Biochemist: What catches my eye on this target, a TIGR01244 family sulfur transferase from Gammaproteobacteria, is an arginine sitting in a loop right after a cysteine. I'd like to know what a binder needs around it. Everything we discuss is computed, the structures and the shifts in binding alike; none of it is measured.

The target's sequence: MHKVEEKFFVAGQIFPSDIKSLKEQGFQTIVCNRPNGEEESQPIYEEIEKTCKENDIKCFFIPISPGEIDPAKVFELNSIIQEEKKTLAYCRTGNRSITQWAFANAKDLDAKIILDKCKSAGFDLSNLKEVLLAIKG

The starting minibinder's sequence: GEEEVEELEEEIKELMKELRKKLKLLKKKKNKQDFFQFIFIFAGAMMINNDDDGDEDDEEKVKRKKEVLKMLKALAQQMEKMLQDQ

The arginine is the target's Arg92, and the binder's Asp53 forms a salt bridge with it. Most other contacts come from the binder's second helix, with a few from its first. Take a first mutant: glutamine in place of Met16 and tryptophan in place of Asn50. Met16, on helix 1, rests against the target's Asn127, and Asn50, on helix 2, hydrogen-bonds to that same residue. Does the pair push predicted affinity up or down?

Structural biologist: Down, and by a large margin in the prediction. The model finds no trustworthy placement for this mutant, so there are no new contacts to read. A likely factor is that bulky tryptophan is a poor stand-in for a small polar side chain, but the two substitutions can't be separated. The starting design stays the reference.

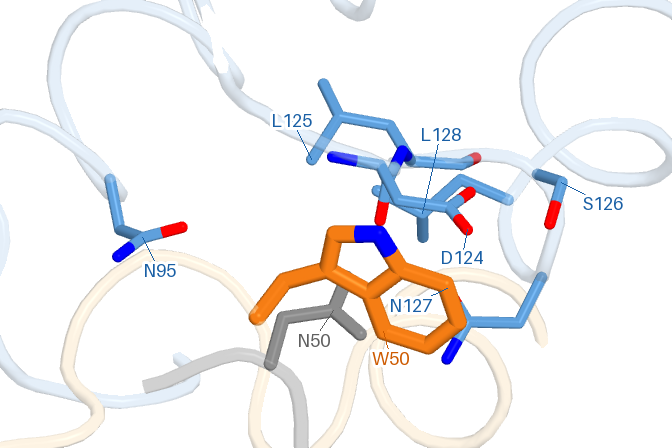
Tryptophan (orange) in place of Asn50 (gray), laid onto the starting design's pose, near the target's Asn95, Asn127 and Leu128 (blue). The close-ups each come from a single predicted structure, whose polar contacts are dashed; the text counts only contacts that most of the models share.

Biochemist: Next, arginine in place of Ile39 and glutamate in place of Ala43, both on helix 2. Ile39 lies on the target's Val131 and Ala134; Ala43 touches Ile69 and Val131. Does this hurt or help predicted binding?

Structural biologist: It hurts, severely. Again no reliable pose emerges. My inference is that two charged side chains suit this greasy patch badly, though the blame can't be divided. The reference is unchanged.

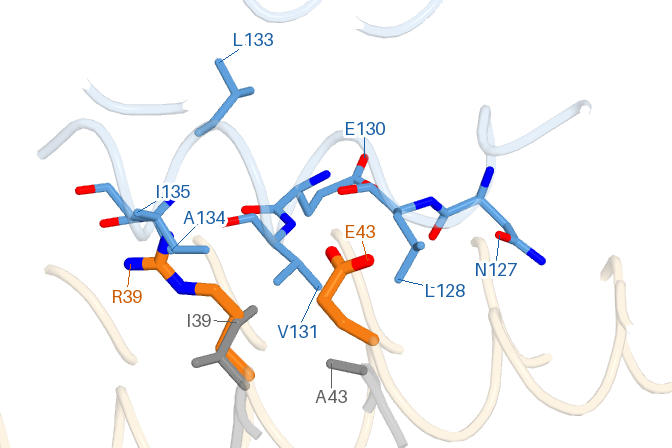
Arginine in place of Ile39 and glutamate in place of Ala43, laid onto the starting design's pose, near the target's Val131 and Ala134.

Biochemist: Help me understand tryptophan in place of Phe40 with glutamate in place of Asp53. Phe40 covers the target's Ile69 and Pro71, and Asp53 holds Arg92. How well should this mutant recognise the target?

Structural biologist: Recognition improves in the prediction. Trp40 now meets Ile69, Val131 and Ile135, Glu53 keeps the salt bridge to Arg92, and the binder's Asp55 adds another. The larger aromatic surface and the retained acid both fit the gain, but neither is isolated. Both substitutions carry forward into the new reference.

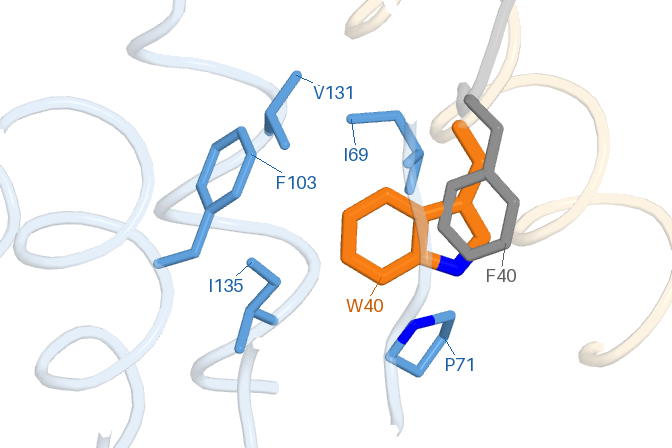
Tryptophan in place of Phe40, near the target's Ile69, Pro71, Phe103, Val131 and Ile135.

Biochemist: Now a single substitution, lysine in place of Ile48. That isoleucine sits against the target's Gly67. Is predicted affinity up or down?

Structural biologist: Down, by a lot. Lys48 makes only slight contact with Gly67, and the binder's Phe35 loses its hold on Ala134. Probably a charged side chain with no partner in the predicted contacts can't replace a greasy one here. The reference stands.

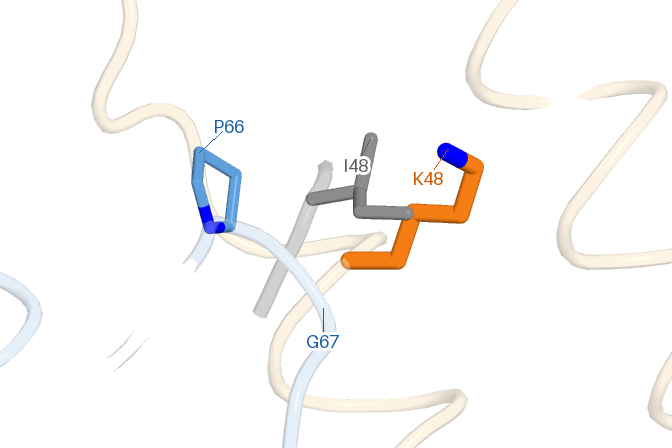
Lysine in place of Ile48, near the target's Pro66 and Gly67.

Biochemist: What about alanine in place of both Ile39 and Ile48? The first still covers Val131 and Ala134, the second Gly67. Does that hurt or help?

Structural biologist: It hurts badly, according to the prediction, and the pose can't be trusted. Alanine is greasy but small, so lost contact area is the likely problem, at one site or both. The reference keeps its two isoleucines.

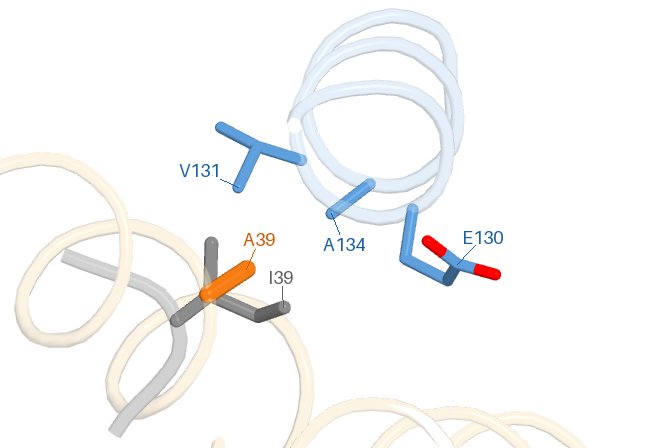
Alanine in place of Ile39, near the target's Glu130, Val131 and Ala134.

Biochemist: Consider asparagine in place of Arg20 and leucine in place of Met47. Arg20, on helix 1, forms a salt bridge with the target's Glu130. Met47, on helix 2, reaches Gly67, Ile69, Thr99 and Phe103. What becomes of recognition?

Structural biologist: Recognition suffers greatly in the model. Asn20 still touches Glu130 but without the salt bridge, and Leu47 no longer reaches Phe103, while Trp40 picks up Pro71. The missing charge pair may matter, but the substitutions came together. Neither is kept.

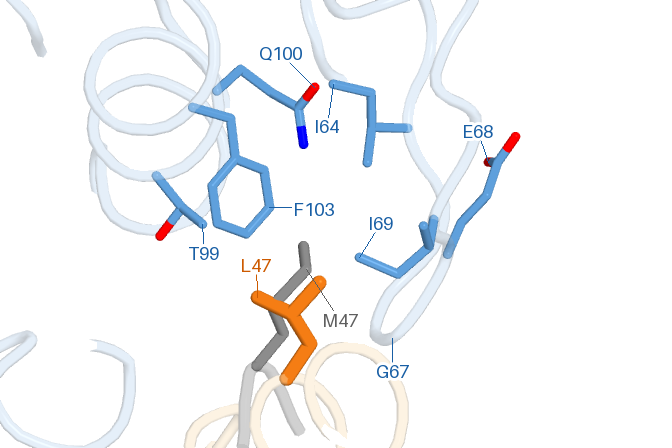
Leucine in place of Met47, near the target's Gly67, Ile69, Thr99 and Phe103.

Biochemist: Then tyrosine in place of Met47, with methionine in place of Glu53, the residue bound to Arg92. Which way does predicted affinity go?

Structural biologist: Down, and steeply. Tyr47 actually gains contacts, touching Glu68 and hydrogen-bonding to Gln100. Met53 still lies against Arg92, but its salt bridge is gone. Losing the negative charge beside an arginine is a plausible cause, not a proven one. The reference holds.

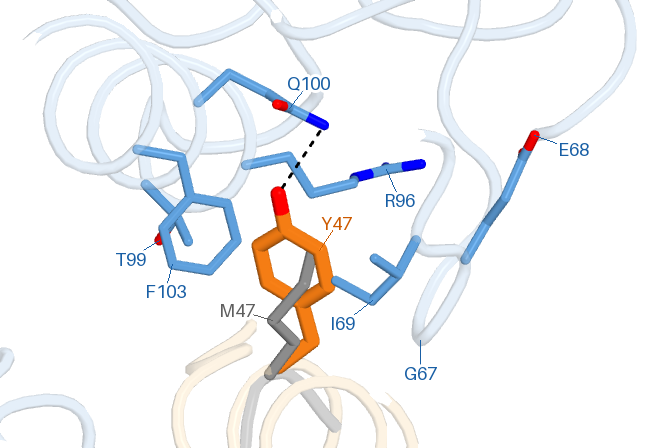
Tyrosine in place of Met47, near the target's Gly67, Glu68, Thr99, Gln100 and Phe103.

Biochemist: Arginine in place of Lys27, on helix 1, is a gentler substitution. The lysine has no lasting contact with the target. Does it hurt or help?

Structural biologist: Neither; predicted binding is about the same. Arg27 only grazes Leu133 and Gly137. Both side chains are long and positively charged, which probably explains the small effect. The reference retains Lys27.

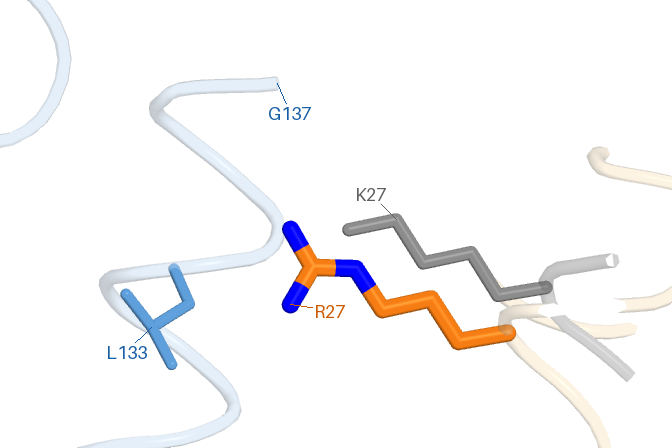
Arginine in place of Lys27, near the target's Leu133 and Gly137.

Biochemist: How does recognition respond to alanine in place of Phe42 and histidine in place of Ala43? Phe42 rests on Val131, and Ala43 touches Ile69 and Val131.

Structural biologist: It suffers heavily in the prediction, with no dependable pose. One substitution removes greasy bulk and the other puts a larger, polar ring where a small side chain sat. Either could be responsible. The reference is unchanged.

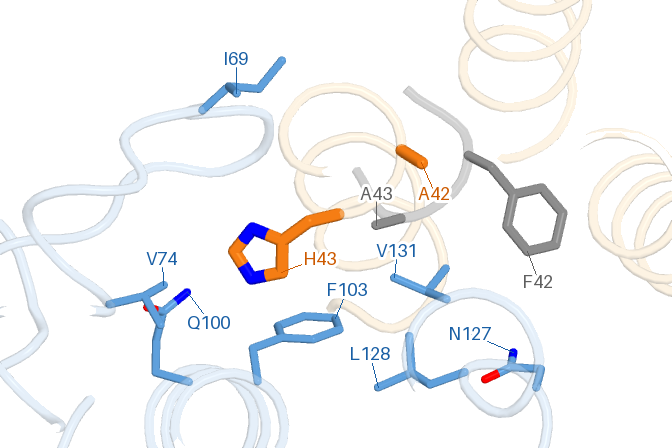
Alanine in place of Phe42 and histidine in place of Ala43, near the target's Ile69, Phe103 and Val131.

Biochemist: Phenylalanine in place of Asn49, alone. The asparagine just brushes the target's Asn127. Up or down?

Structural biologist: Up, the prediction says. Phe49 itself still only brushes Asn127, so its own contacts don't explain the gain. Elsewhere, Trp40 now reaches Pro71 and Phe103, and Ala43 reaches Phe103, while Met47 lets go of Phe103 and Asp55 of Arg92. Phe49 joins the reference.

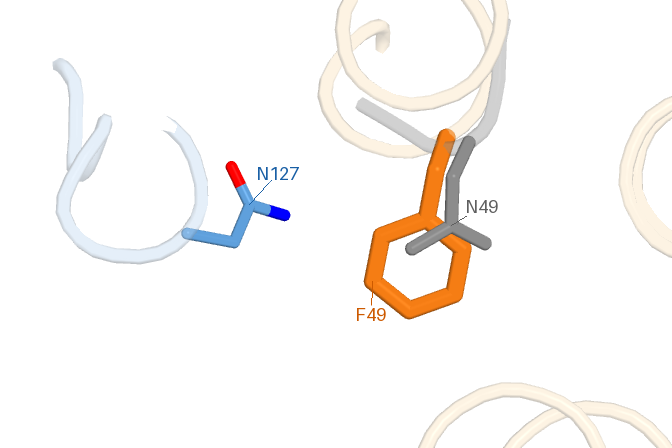
Phenylalanine in place of Asn49, near the target's Asn127.

Biochemist: Now valine in place of both Phe36 and Trp40. Phe36 lies on Ala134; Trp40 spans Ile69, Pro71, Phe103 and Ile135. Hurt or help?

Structural biologist: It hurts, clearly though not drastically, in the model. Val36 has no steady contact and Val40 keeps only Ile69. New hydrogen bonds from the binder's backbone, Asn50 to Asn95 and Asp51 to Arg92, don't rescue it. The likely reason is lost aromatic bulk, shared between two positions. Both aromatics stay in the reference.

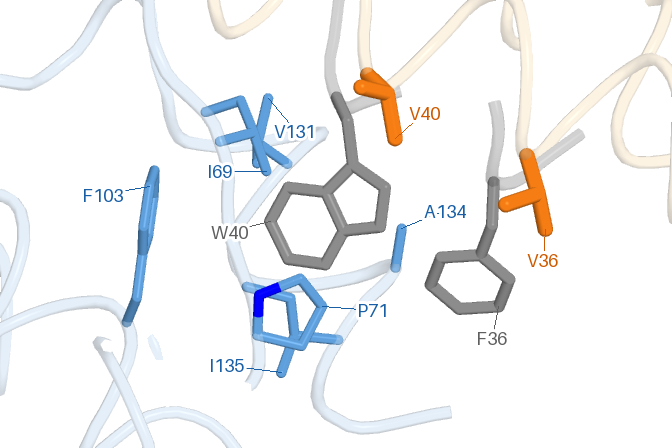
Valine in place of Phe36 and Trp40, near the target's Ile69, Pro71, Phe103, Ala134 and Ile135.

Biochemist: Methionine in place of Arg20 and glutamate in place of Ala43? Arg20 now touches Glu130 without a steady salt bridge, and Ala43 meets Phe103 and Val131. What happens to recognition?

Structural biologist: A steep predicted loss, and no pose worth reading. An acid facing greasy Phe103 and Val131 seems ill suited, but Arg20 changed as well, so the cause stays open. The reference remains.

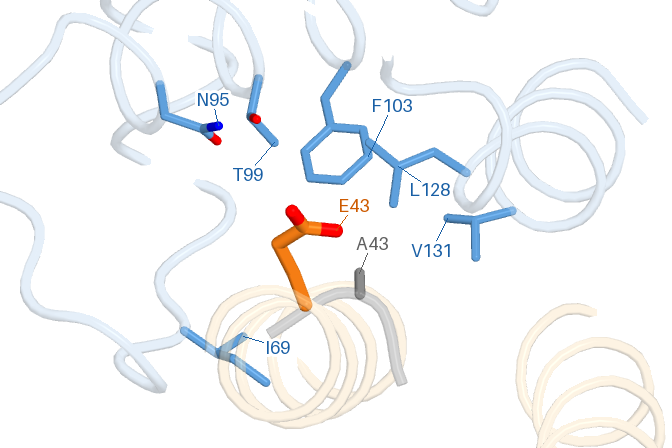
Glutamate in place of Ala43, near the target's Ile69, Phe103 and Val131.

Biochemist: Threonine in place of Gly44, by itself. The glycine skims Gly67 and Ile69. Does predicted affinity rise or fall?

Structural biologist: It falls, plainly. Thr44's side chain does hydrogen-bond to the backbone of Gly67, but Trp40 loses Pro71 and Phe103, and Phe42 loses Val131. I infer that the added bulk disturbs the neighbouring greasy contacts. Gly44 stays in the reference.

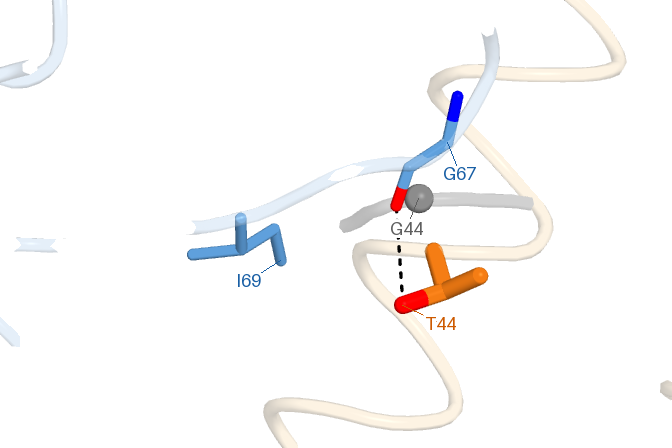
Threonine in place of Gly44, near the target's Gly67 and Ile69.

Biochemist: Arginine in place of Lys27 again, this time with tyrosine in place of Ile39. Lys27 still lacks a steady contact, and Ile39 covers Val131 and Ala134. Hurt or help?

Structural biologist: It helps, by the prediction. Arg27 forms a salt bridge with Glu130 and lies on Leu133 and Ala134; Tyr39 keeps the old contacts and adds Glu130. Some are lost, including Phe35 to Ala134. Arg27 alone did little in an earlier reference, which hints at Tyr39 or the combination without settling it. Both enter the reference.

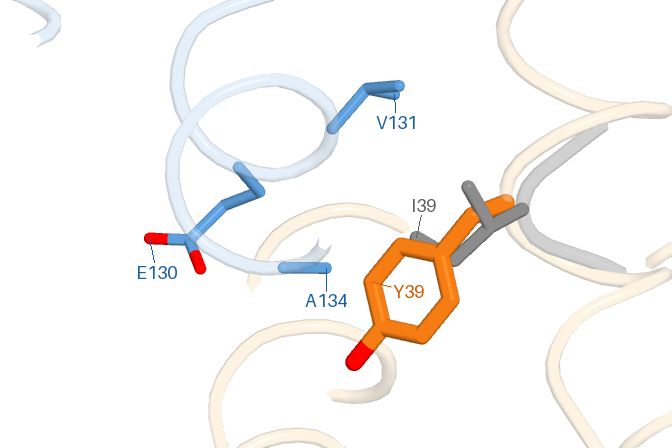
Tyrosine in place of Ile39, near the target's Glu130, Val131 and Ala134.

Biochemist: What of methionine in place of Lys13 and glutamine in place of Met46? Lys13 has no steady contact; Met46 covers Asn127 and Leu128. How is recognition affected?

Structural biologist: Much for the worse, as modelled, with no confident placement. Swapping a greasy side chain for a polar one beside Leu128 may contribute, but Lys13 changed too. The reference is untouched.

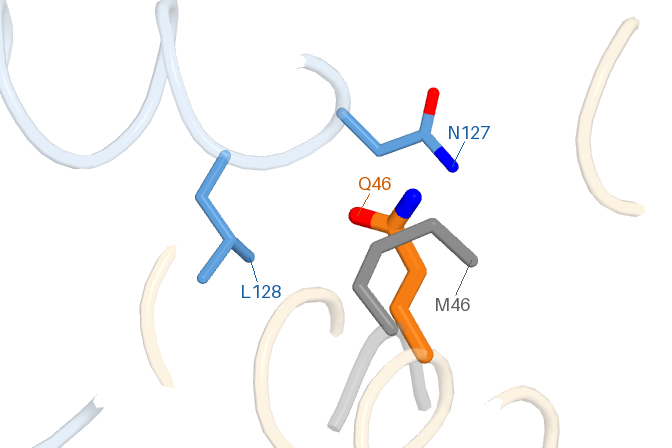
Glutamine in place of Met46, near the target's Asn127 and Leu128.

Biochemist: And alanine in place of Met16 with asparagine in place of Gly44? Met16 now only grazes Asn127, and Gly44 skims Gly67 and Ile69. Up or down?

Structural biologist: Far down, in the prediction. Asn44's side chain hydrogen-bonds to the backbone of Gly67, Glu68 and Ile69, and Ala16 touches Glu130. Yet Arg27 loses Leu133 and Ala134, and Met46 loses Asn127. Extra bulk at position 44 may again be disruptive, though Met16 changed too. Neither substitution is kept.

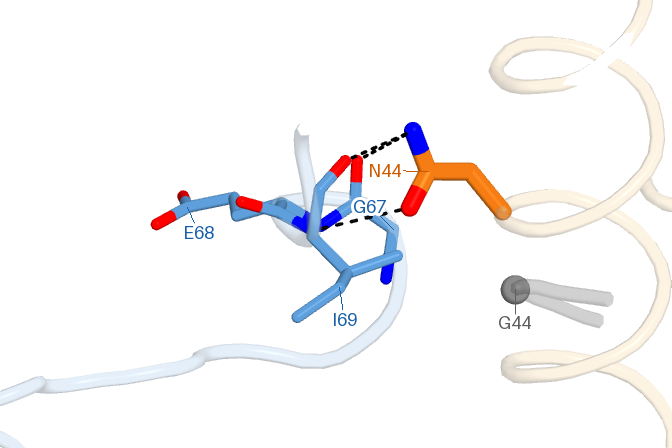
Asparagine in place of Gly44, near the target's Gly67, Glu68 and Ile69.

Biochemist: So which design finishes best?

Structural biologist: The one with Arg27, Tyr39, Trp40, Phe49 and Glu53, predicted to bind far better than the starting design. Its sequence: GEEEVEELEEEIKELMKELRKKLKLLRKKKNKQDFFQFYWIFAGAMMIFNDDEGDEDDEEKVKRKKEVLKMLKALAQQMEKMLQDQ

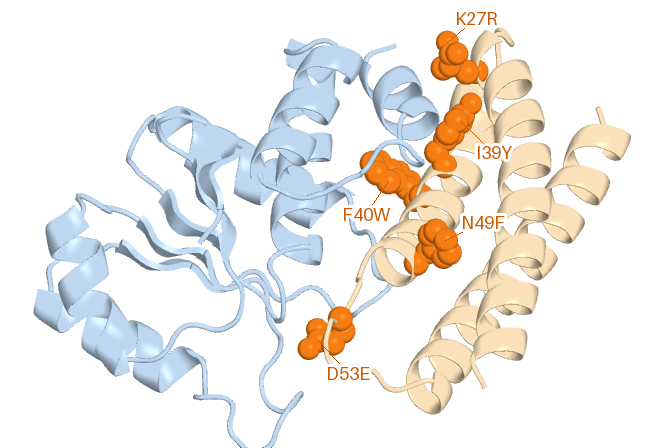
The whole final complex, with the target in pale blue, the binder in pale orange and the side chains that differ from the start as orange spheres.

Biochemist: What, then, does this target want from a binder?

Structural biologist: The predictions favor a greasy helix face with acids at its end. Large aromatics suit positions 36 and 40, over Ile69, Pro71, Phe103, Ala134 and Ile135, and tyrosine suits 39, where arginine and alanine both sat in failing pairs. Position 48 wants a greasy side chain: lysine alone is costly there. Methionine looks best kept at 46 and 47, though its replacements were never tested alone.

Biochemist: And the tight or charged spots?

Structural biologist: Keep glycine at 44, since threonine alone weakens predicted binding despite a new hydrogen bond. Alanine at 43 seems wise too; glutamate and histidine appear only in failing pairs. Near Arg92, acids at 51 and 53 supply salt bridges, and Asn50 hydrogen-bonds to Asn127. Arginine at 27 can pair with Glu130, its value clearest alongside Tyr39. Phenylalanine at 49 helps for reasons the contacts don't reveal. Above all, avoid putting charge on the greasy patch, trimming its large side chains, or trusting a new hydrogen bond to repay lost packing.